Editing a minibinder against a YbjN domain-containing protein

The starting design is a helical minibinder of 64 residues that rests two helices on its target, a YbjN domain-containing protein from a Planctomycetota bacterium. All structures and binding effects here are computed, not measured.

Target: MSDHSEDSVSIIDLVESVLAEDEWHYERNEETNVILSGVKCKNTTLRLAFDAKEESEILLMYGLLDGHAPADKMAEAAEFITRANFALLVGNFEMDYADGEIRFKVSVDFEGGTLTPIMIRNMISYCAITVNRYYGSLMGVLFGNLDPAEAAMAAEEADHDDDDHEHSEDCDHDAFDIEIDDSDEKPEDRA

Starting design: PREQLIIAKLAYENTGSRSSLEQVVKWRRELIEYLEKNKDDPDYNPFEMKIEKELLKMYEERLK

Computed backbone of the complex, before any changes:
């Protein structure tokens, strides 16, 4: 006998509870079962979209970039993201060849298991860290005529030569606590 | 406009429905108007504007 009480938790409800507990600003779209959120890293904003496939027991999370590959740069973009993806443990960049949209995707199929809050937080962290590492080089390929192999190497060399080995801490904490869109929460002090 | 466009695009990817495609076209128009109003923004990107106009035409053709 399954528990049909009103306290059963959907995937999207769990995502919402994690974002609320960690004080993220988010908006839940009732028609599409999607949650939008965002995190402000140094000089960029990374938008997050959580798309819960409730019947399939799959959670998709996208890190959305504010750029599309120009039509004449799709081959270079494809090479860049292919090179970047080869080194990743979790998640991948992808490009929609129909319109050039590039985004980062993390997906979890947890059928027969349990989706946990820590897994959701880790999905966010992997996305933020990886996008921060590659974003500048990707933009150089799309808009700055950089060679994709050299650009990917440069992004990975910066990670290898990181003289501030605490960068992962900055991505995790500053992005969560300070720059999320909480404009209506405290009108008197937004600084 | 970006957030509404994101939602519309995901809905279109997930359903292929005409109503979601109409929303993609609507919100892409809205994004273009926003960018035009904010050309003086330091973050304004004329490459983005050009690409968005091309994408609008593509999605409008698909809506036919």
């Amino acid at each position: 006998m399954s528990d049909h009480s009103e306290d059963s938790v959907s995937i999207i409800d769990l995502v919402e509870s994690v974002l609320a507990e960690d004080e993220w600003h988010y908006e839940r779209n009732e028609e599409t079962n999607v949650i939008l959120s965002g995190v402000k890293c140094k000089n960029t904003t990374l938008r997050l979209a959580f798309d819960a496939k409730e019947e399939s027991e799959i959670l998709l999370m996208y890190g959305l970039l504010d750029g599309h590959a120009p039509a004449d740069k799709m081959a270079e973009a494809a090479e860049f993201i292919t090179r970047a993806n080869f080194a990743l443990l979790v998640g991948n960049f992808e490009m929609d060849y129909a319109d050039g949209e590039i985004r980062f995707k993390v997906s979890v199929d947890f059928e027969g298991g349990t989706l946990t809050p820590i897994m959701i937080r880790n999905m966010i962290s992997y996305c933020a860290i990886t996008v921060n590492r590659y974003y500048g080089s990707l933009m150089g390929v799309l808009f700055g005529n950089l060679d994709p192999a050299e650009a990917a190497m440069a992004a990975e060399e910066a990670d290898h030569d990181d003289d501030d080995h605490e960068h992962s801490e900055d991505c995790d904490h500053d992005a969560f606590d300070i720059e999320i869109d909480d404009s209506d929460e405290k009108p008197e002090d937004r600084a | 406009p970006r957030e509404q466009l994101i939602i519309a695009k995901l809905a279109y990817e997930n359903t292929g429905s005409r109503s979601s495609l109409e929303q993609v076209v609507k919100w892409r128009r809205e994004l273009i108007e926003y960018l035009e109003k904010n050309k003086d923004d330091p973050d304004y990107n004329p490459f983005e504007m050009k690409i968005e106009k091309e994408l609008l035409k593509m999605y409008e053709e698909r809506l036919k």

Binder helix 1 lies across the target's strands, with I6, I7 and L10 against target V34, L36, Y62 and L64, and K9 paired with target D96, D99 and E101. Helix 3 runs from target F143 past the loops bearing H68, P70 and D99. Each round edits the baseline, the best design so far. Residues are the binder's unless marked as the target's.

Round 1. The edits are R2H, A11D and F47V. R2 lies against target R47, A11 grazes target T32, and F47 rests on target F143. Predicted binding worsens sharply. H2 keeps its contact, but D11 and V47 make no lasting ones. Valine may be too short to reach target F143, though the other edits could share the blame.

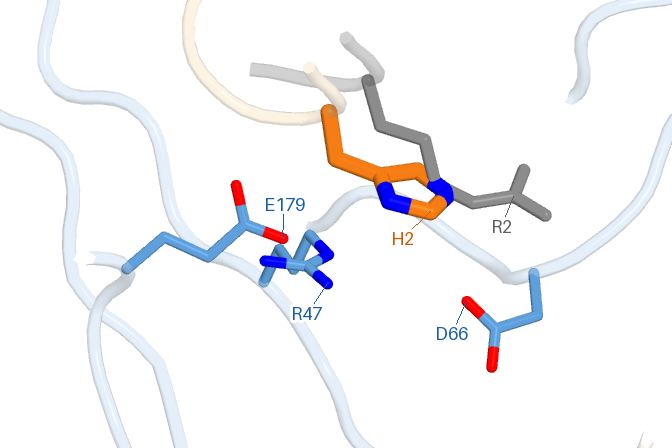
R2H beside target R47, D66 and E179, with the old side chain gray, the new one orange and target residues blue. The close-ups each come from a single predicted structure, whose polar contacts are dashed; only those that persist from model to model count as bonds in the text.

Round 2. A11S and L55S replace an alanine skimming target T32 and a leucine lying on target H68 and D99. One would expect this variant to bind more weakly than the baseline. S11 has no steady partner, and S55 hydrogen-bonds to the backbone of target D99 but leaves H68. The new bond probably cannot repay the lost nonpolar contact.

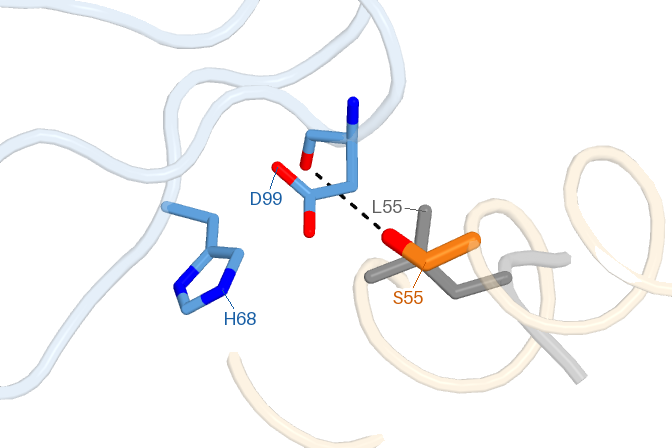
L55S with target H68 and D99.

Round 3. F47Q and E48F change neighbors in helix 3, where F47 meets target F143 and E48 only brushes target D66. In the model, the pair boosts binding, and both edits enter the baseline. Q47 still reaches target F143, while F48 spreads over target D66, G67, M139 and F143, and R2 gains a salt bridge to target D66. Trading an acid near another acid for a ring that covers nonpolar surface is the likely benefit, though neither edit is tested alone.

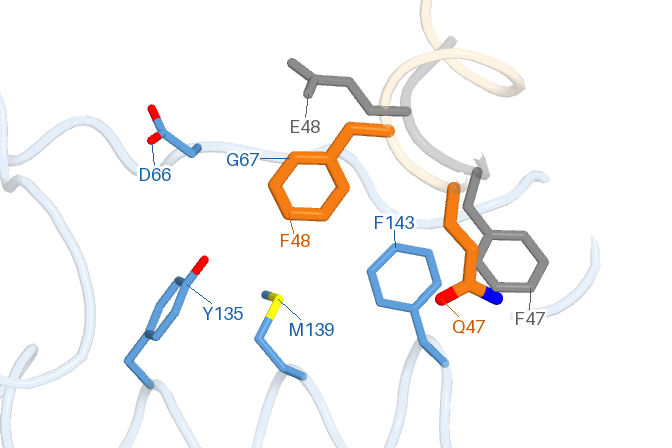
E48F and F47Q with target D66, G67, Y135, M139 and F143.

Round 4. R2K and I7N both fall in helix 1. R2 touches target R47 and pairs with target D66, while I7 covers target N29, V34 and L36. Computed binding holds about level, and the baseline stays. K2 reproduces the arginine's contacts, and N7 keeps only target L36, so full coverage here appears dispensable.

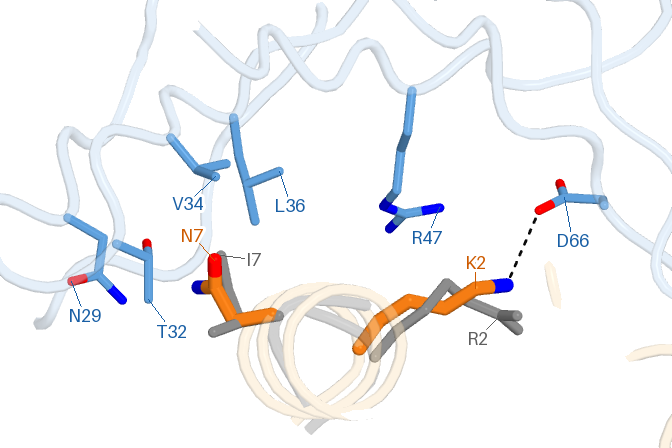
I7N and R2K with target N29, V34, L36, R47 and D66.

Round 5. Q4V changes a residue with no steady partner, and E13K reverses a charge that pairs with target R103 near target D96 and E101. The variant is expected to bind far more weakly. V4 remains unengaged. K13 pairs with both target acids but faces the positive R103, and K9 loses its bridges to target D96 and D99. The two lysines may compete for one acidic patch.

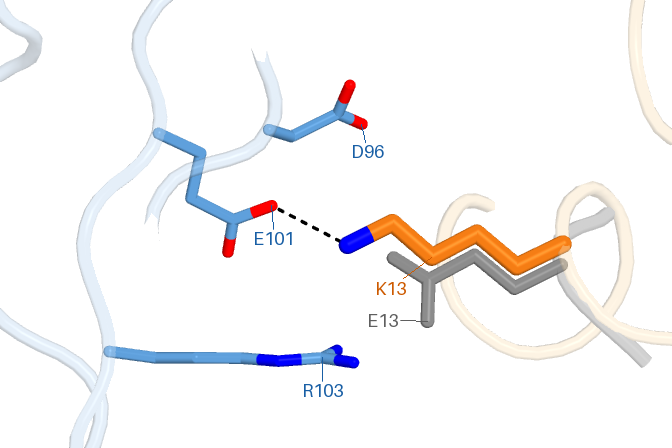
E13K with target D96, E101 and R103.

Round 6. R28Q alters a helix 2 residue at the fringe of target H68 and D99, and I51E replaces an isoleucine seated on target H68, P70 and F143. Together they greatly reduce predicted binding. Q28 has no stable contact, E51 hardly reaches target H68 and P70, and R2 and K9 lose salt bridges. A charge probably suits this largely nonpolar site poorly, although R28Q may also contribute.

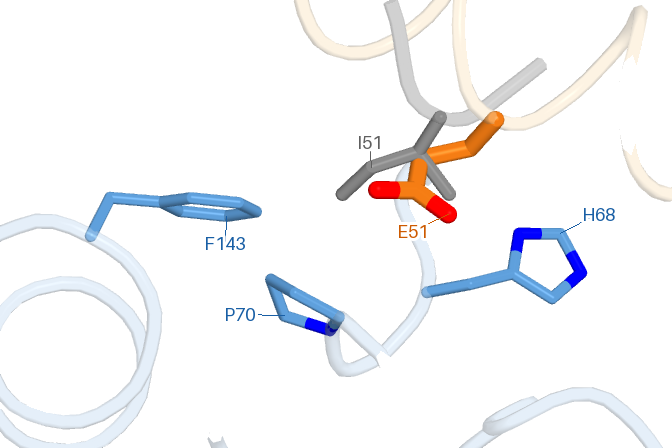
I51E with target H68, P70 and F143.

Round 7. Next come F48Y and I51T. F48 covers target D66, G67, M139 and F143, and I51 sits on target H68, P70 and F143. Modelled binding worsens. Y48 keeps the ring's contacts and adds a hydrogen bond to target Y135, whereas T51 loses target F143 and only grazes the other two. The smaller, more polar threonine is the likelier cause.

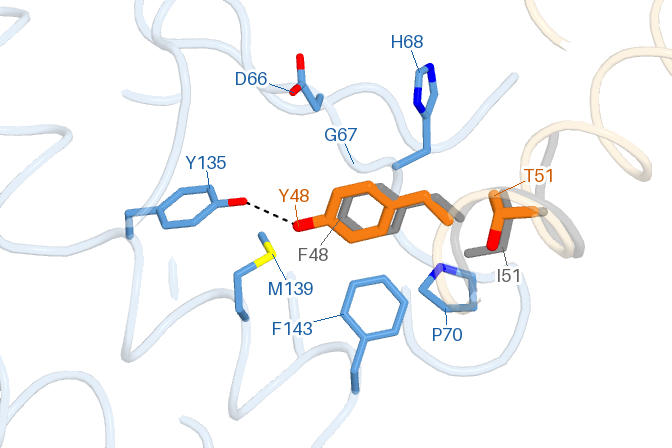
F48Y and I51T with target G67, H68, P70, Y135, M139 and F143.

Round 8. The edits are E3D, E13L and E52Q. E3 lies on target L36, I178 and I180, E13 pairs with target R103, and E52 skims target H68. One would expect much weaker binding. The binder shifts, and F48 leaves target D66 and G67. D3 sits near the like-charged target E27, L13 cannot form the salt bridge, and Q52 has no steady partner. Either change in helix 1 could plausibly unsettle the pose.

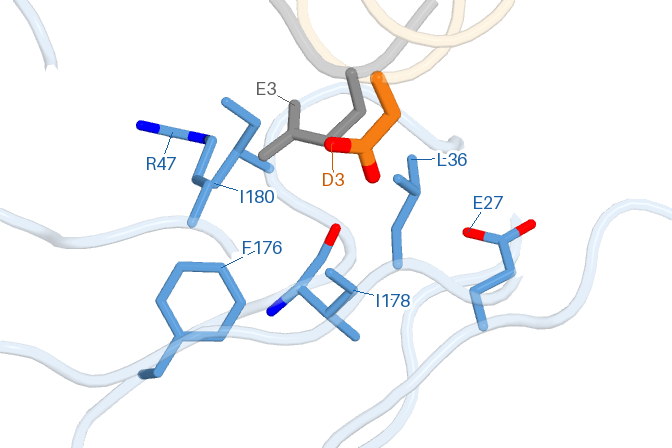
E3D with target E27, L36, R47, I178 and I180.

Round 9. Q4F, E13N and L55Q replace an unengaged glutamine, the partner of target R103, and the leucine on target H68 and D99. They cut predicted binding steeply. The model cannot place this binder with confidence, so its contacts offer no explanation. Losing a salt bridge and a nonpolar contact at once may be too much.

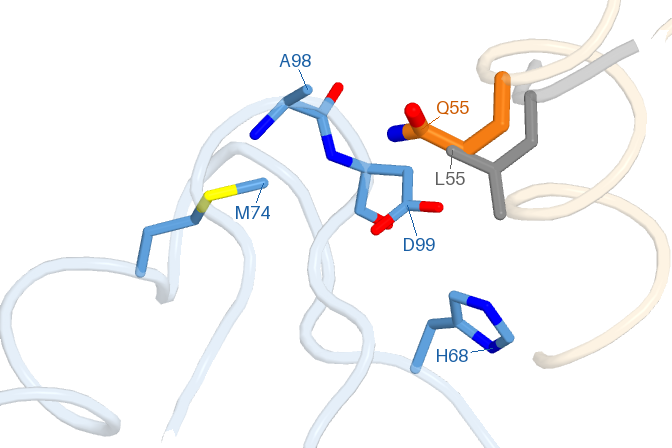
L55Q with target H68, M74, A98 and D99.

Round 10. L55I alone changes the leucine against target H68 and D99. Predicted binding improves, and the edit joins the baseline. I55 touches the same residues, while I7 gains target T32 and R2 loses its bridge to target D66. These contacts do not explain the gain, though isoleucine's branching may fit the loops better.

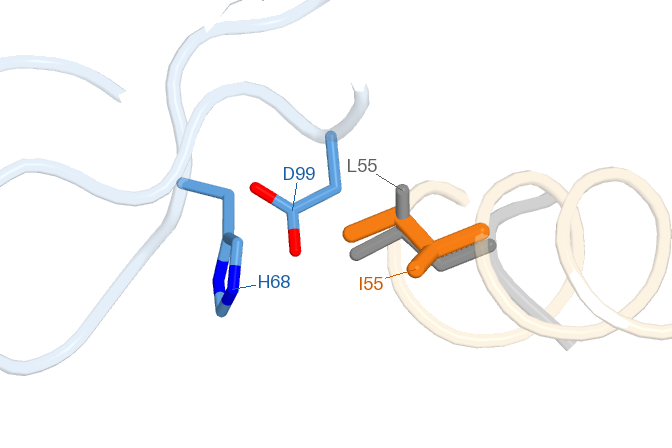
L55I with target H68 and D99.

Round 11. E3K, R28F and R62A touch all three helices. E3 lies on target L36 and I178 near target E27, while R28 and R62 just reach target H68 and A98, respectively. The variant is expected to bind far less tightly. K3 forms a salt bridge with target E27, but F28 and A62 make no lasting contacts and K9 loses target D96. The new charge pair apparently cannot offset the other changes.

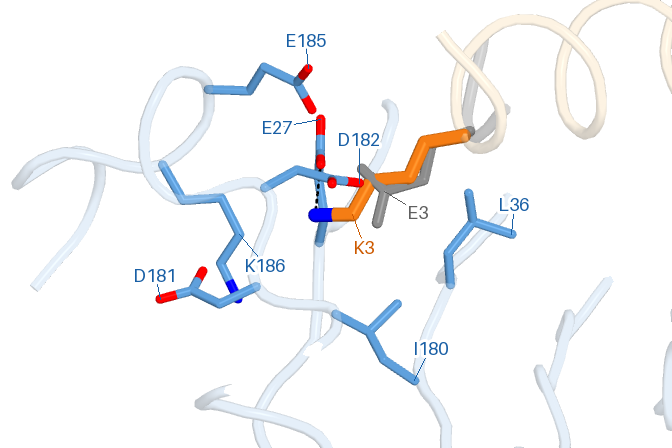
E3K with target E27, L36, D181 and D182.

Round 12. E3D, E52Q and R62N change the acid on target L36 and I178 and residues at the edges of target H68 and A98. This combination reduces computed binding. D3 pairs with target R47 but stays near target E27, Q52 still grazes target H68, and N62 is unengaged. D43 loses its bridge to target R47, and F48 slips off target D66 and G67. Round 8, which shares E3D and E52Q, shows the same slip, so one of them may disturb the ring's seating.

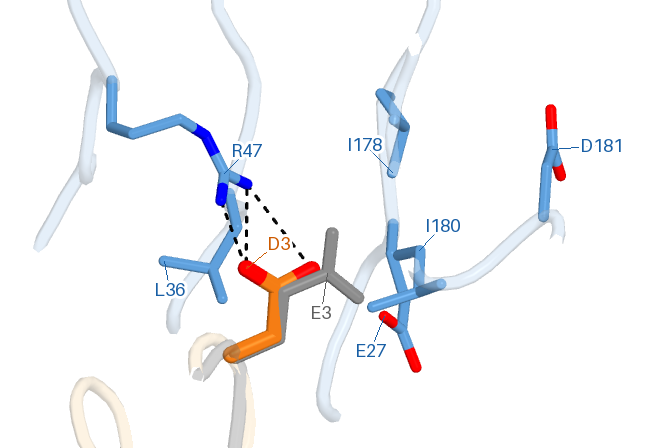
E3D with target E27, L36, R47 and I178.

Round 13. K50A trims a helix 3 lysine that has no steady target contact. Predicted binding holds about even, and the edit is not kept. A50 is equally unengaged, suggesting that this side chain adds little to the interface.

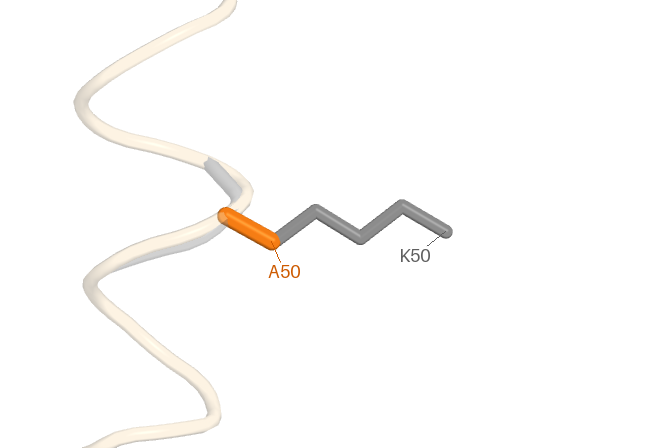
K50A, with no target residue close enough to be drawn.

Round 14. R28F now comes alone, replacing the arginine that brushes target H68. One would expect weaker binding than the baseline's. F28 finds no steady partner, and K9 again loses its bridge to target D96, so R28 may support the interface indirectly. The predicted loss is smaller than in round 11, implying an added cost there from E3K or R62A.

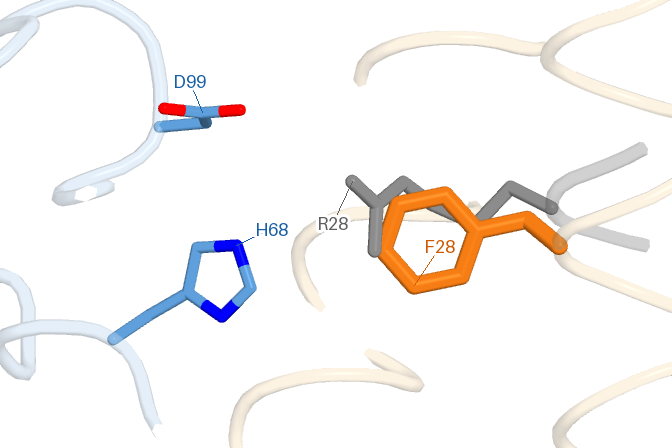
R28F with target H68 and D99.

Round 15. I7L swaps the isoleucine on target N29, T32, V34 and L36 for its isomer. It leaves modelled binding about the same, and the baseline stands. L7 keeps all but target T32. As in round 4, the position seems tolerant.

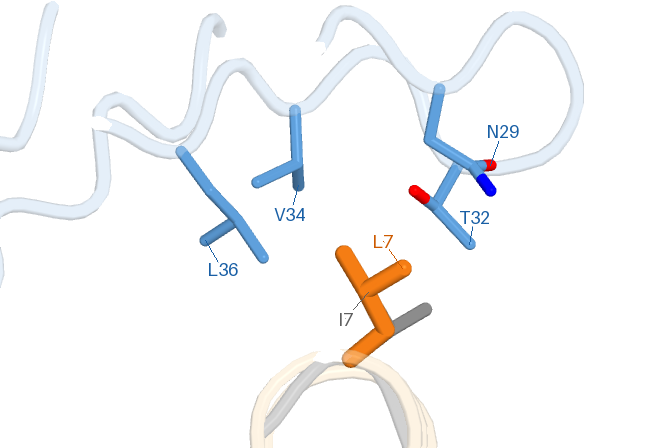
I7L with target N29, T32, V34 and L36.

Round 16. The edits are E3N, N14D and I51V. E3 lies on target L36 and I178 near target E27, N14 hydrogen-bonds to target D51 and K53, and I51 rests on target P70 and F143. Predicted binding improves, and all three are kept. N3 hydrogen-bonds to target E27, D14 only skims target K53, and V51 touches target H68, P70 and F143. Replacing repulsion with a hydrogen bond may help, as may valine's fit, but the effects cannot be separated.

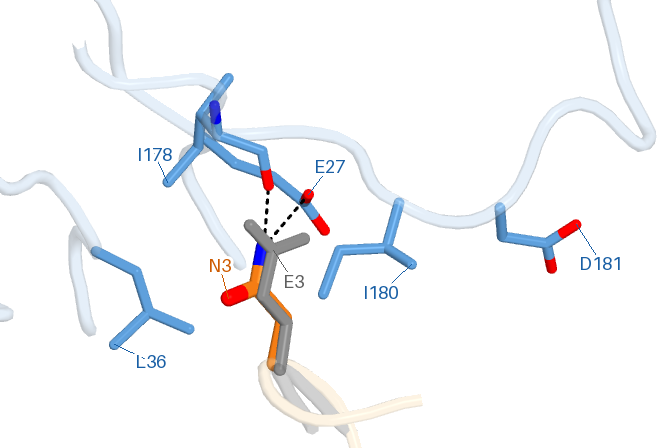
E3N with target E27, L36 and I178.

The best design carries E3N, N14D, F47Q, E48F, I51V and L55I. It has a confidently modelled interface and is predicted to bind far better than the start.

Final design: PRNQLIIAKLAYEDTGSRSSLEQVVKWRRELIEYLEKNKDDPDYNPQFMKVEKEILKMYEERLK

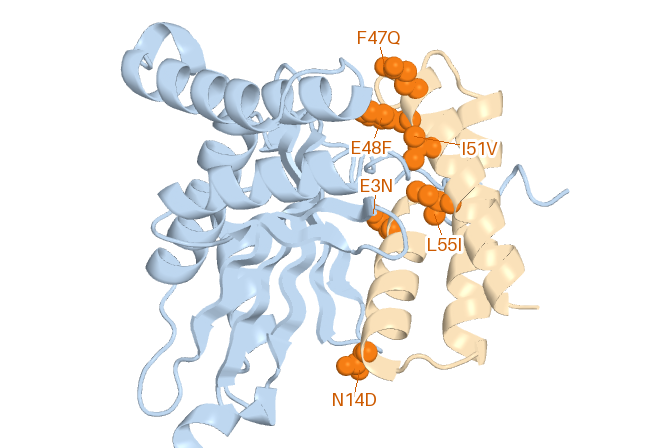
The final complex, with the target pale blue, the binder pale orange and side chains that differ from the start as orange spheres.

On helix 3, the predictions favor phenylalanine at 48 over target G67, M139 and F143, a side chain at 47 long enough to reach target F143, and branched nonpolar residues at 51 and 55 against the target's H68 and D99 loops. Every variant that puts a polar residue at 51 or 55 fares worse, even with a new hydrogen bond, though each carries other edits.

On helix 1, the favored design has neutral asparagine at 3 beside target E27, and K9 and E13 matched to the target's acidic patch and R103. I6, L10, M58 and Y59 supply further contact but are never varied, while positions 7 and 50 tolerate the changes tried. The predictions argue against replacing E13 or R28, and against adding a salt bridge at the expense of those K9 already makes.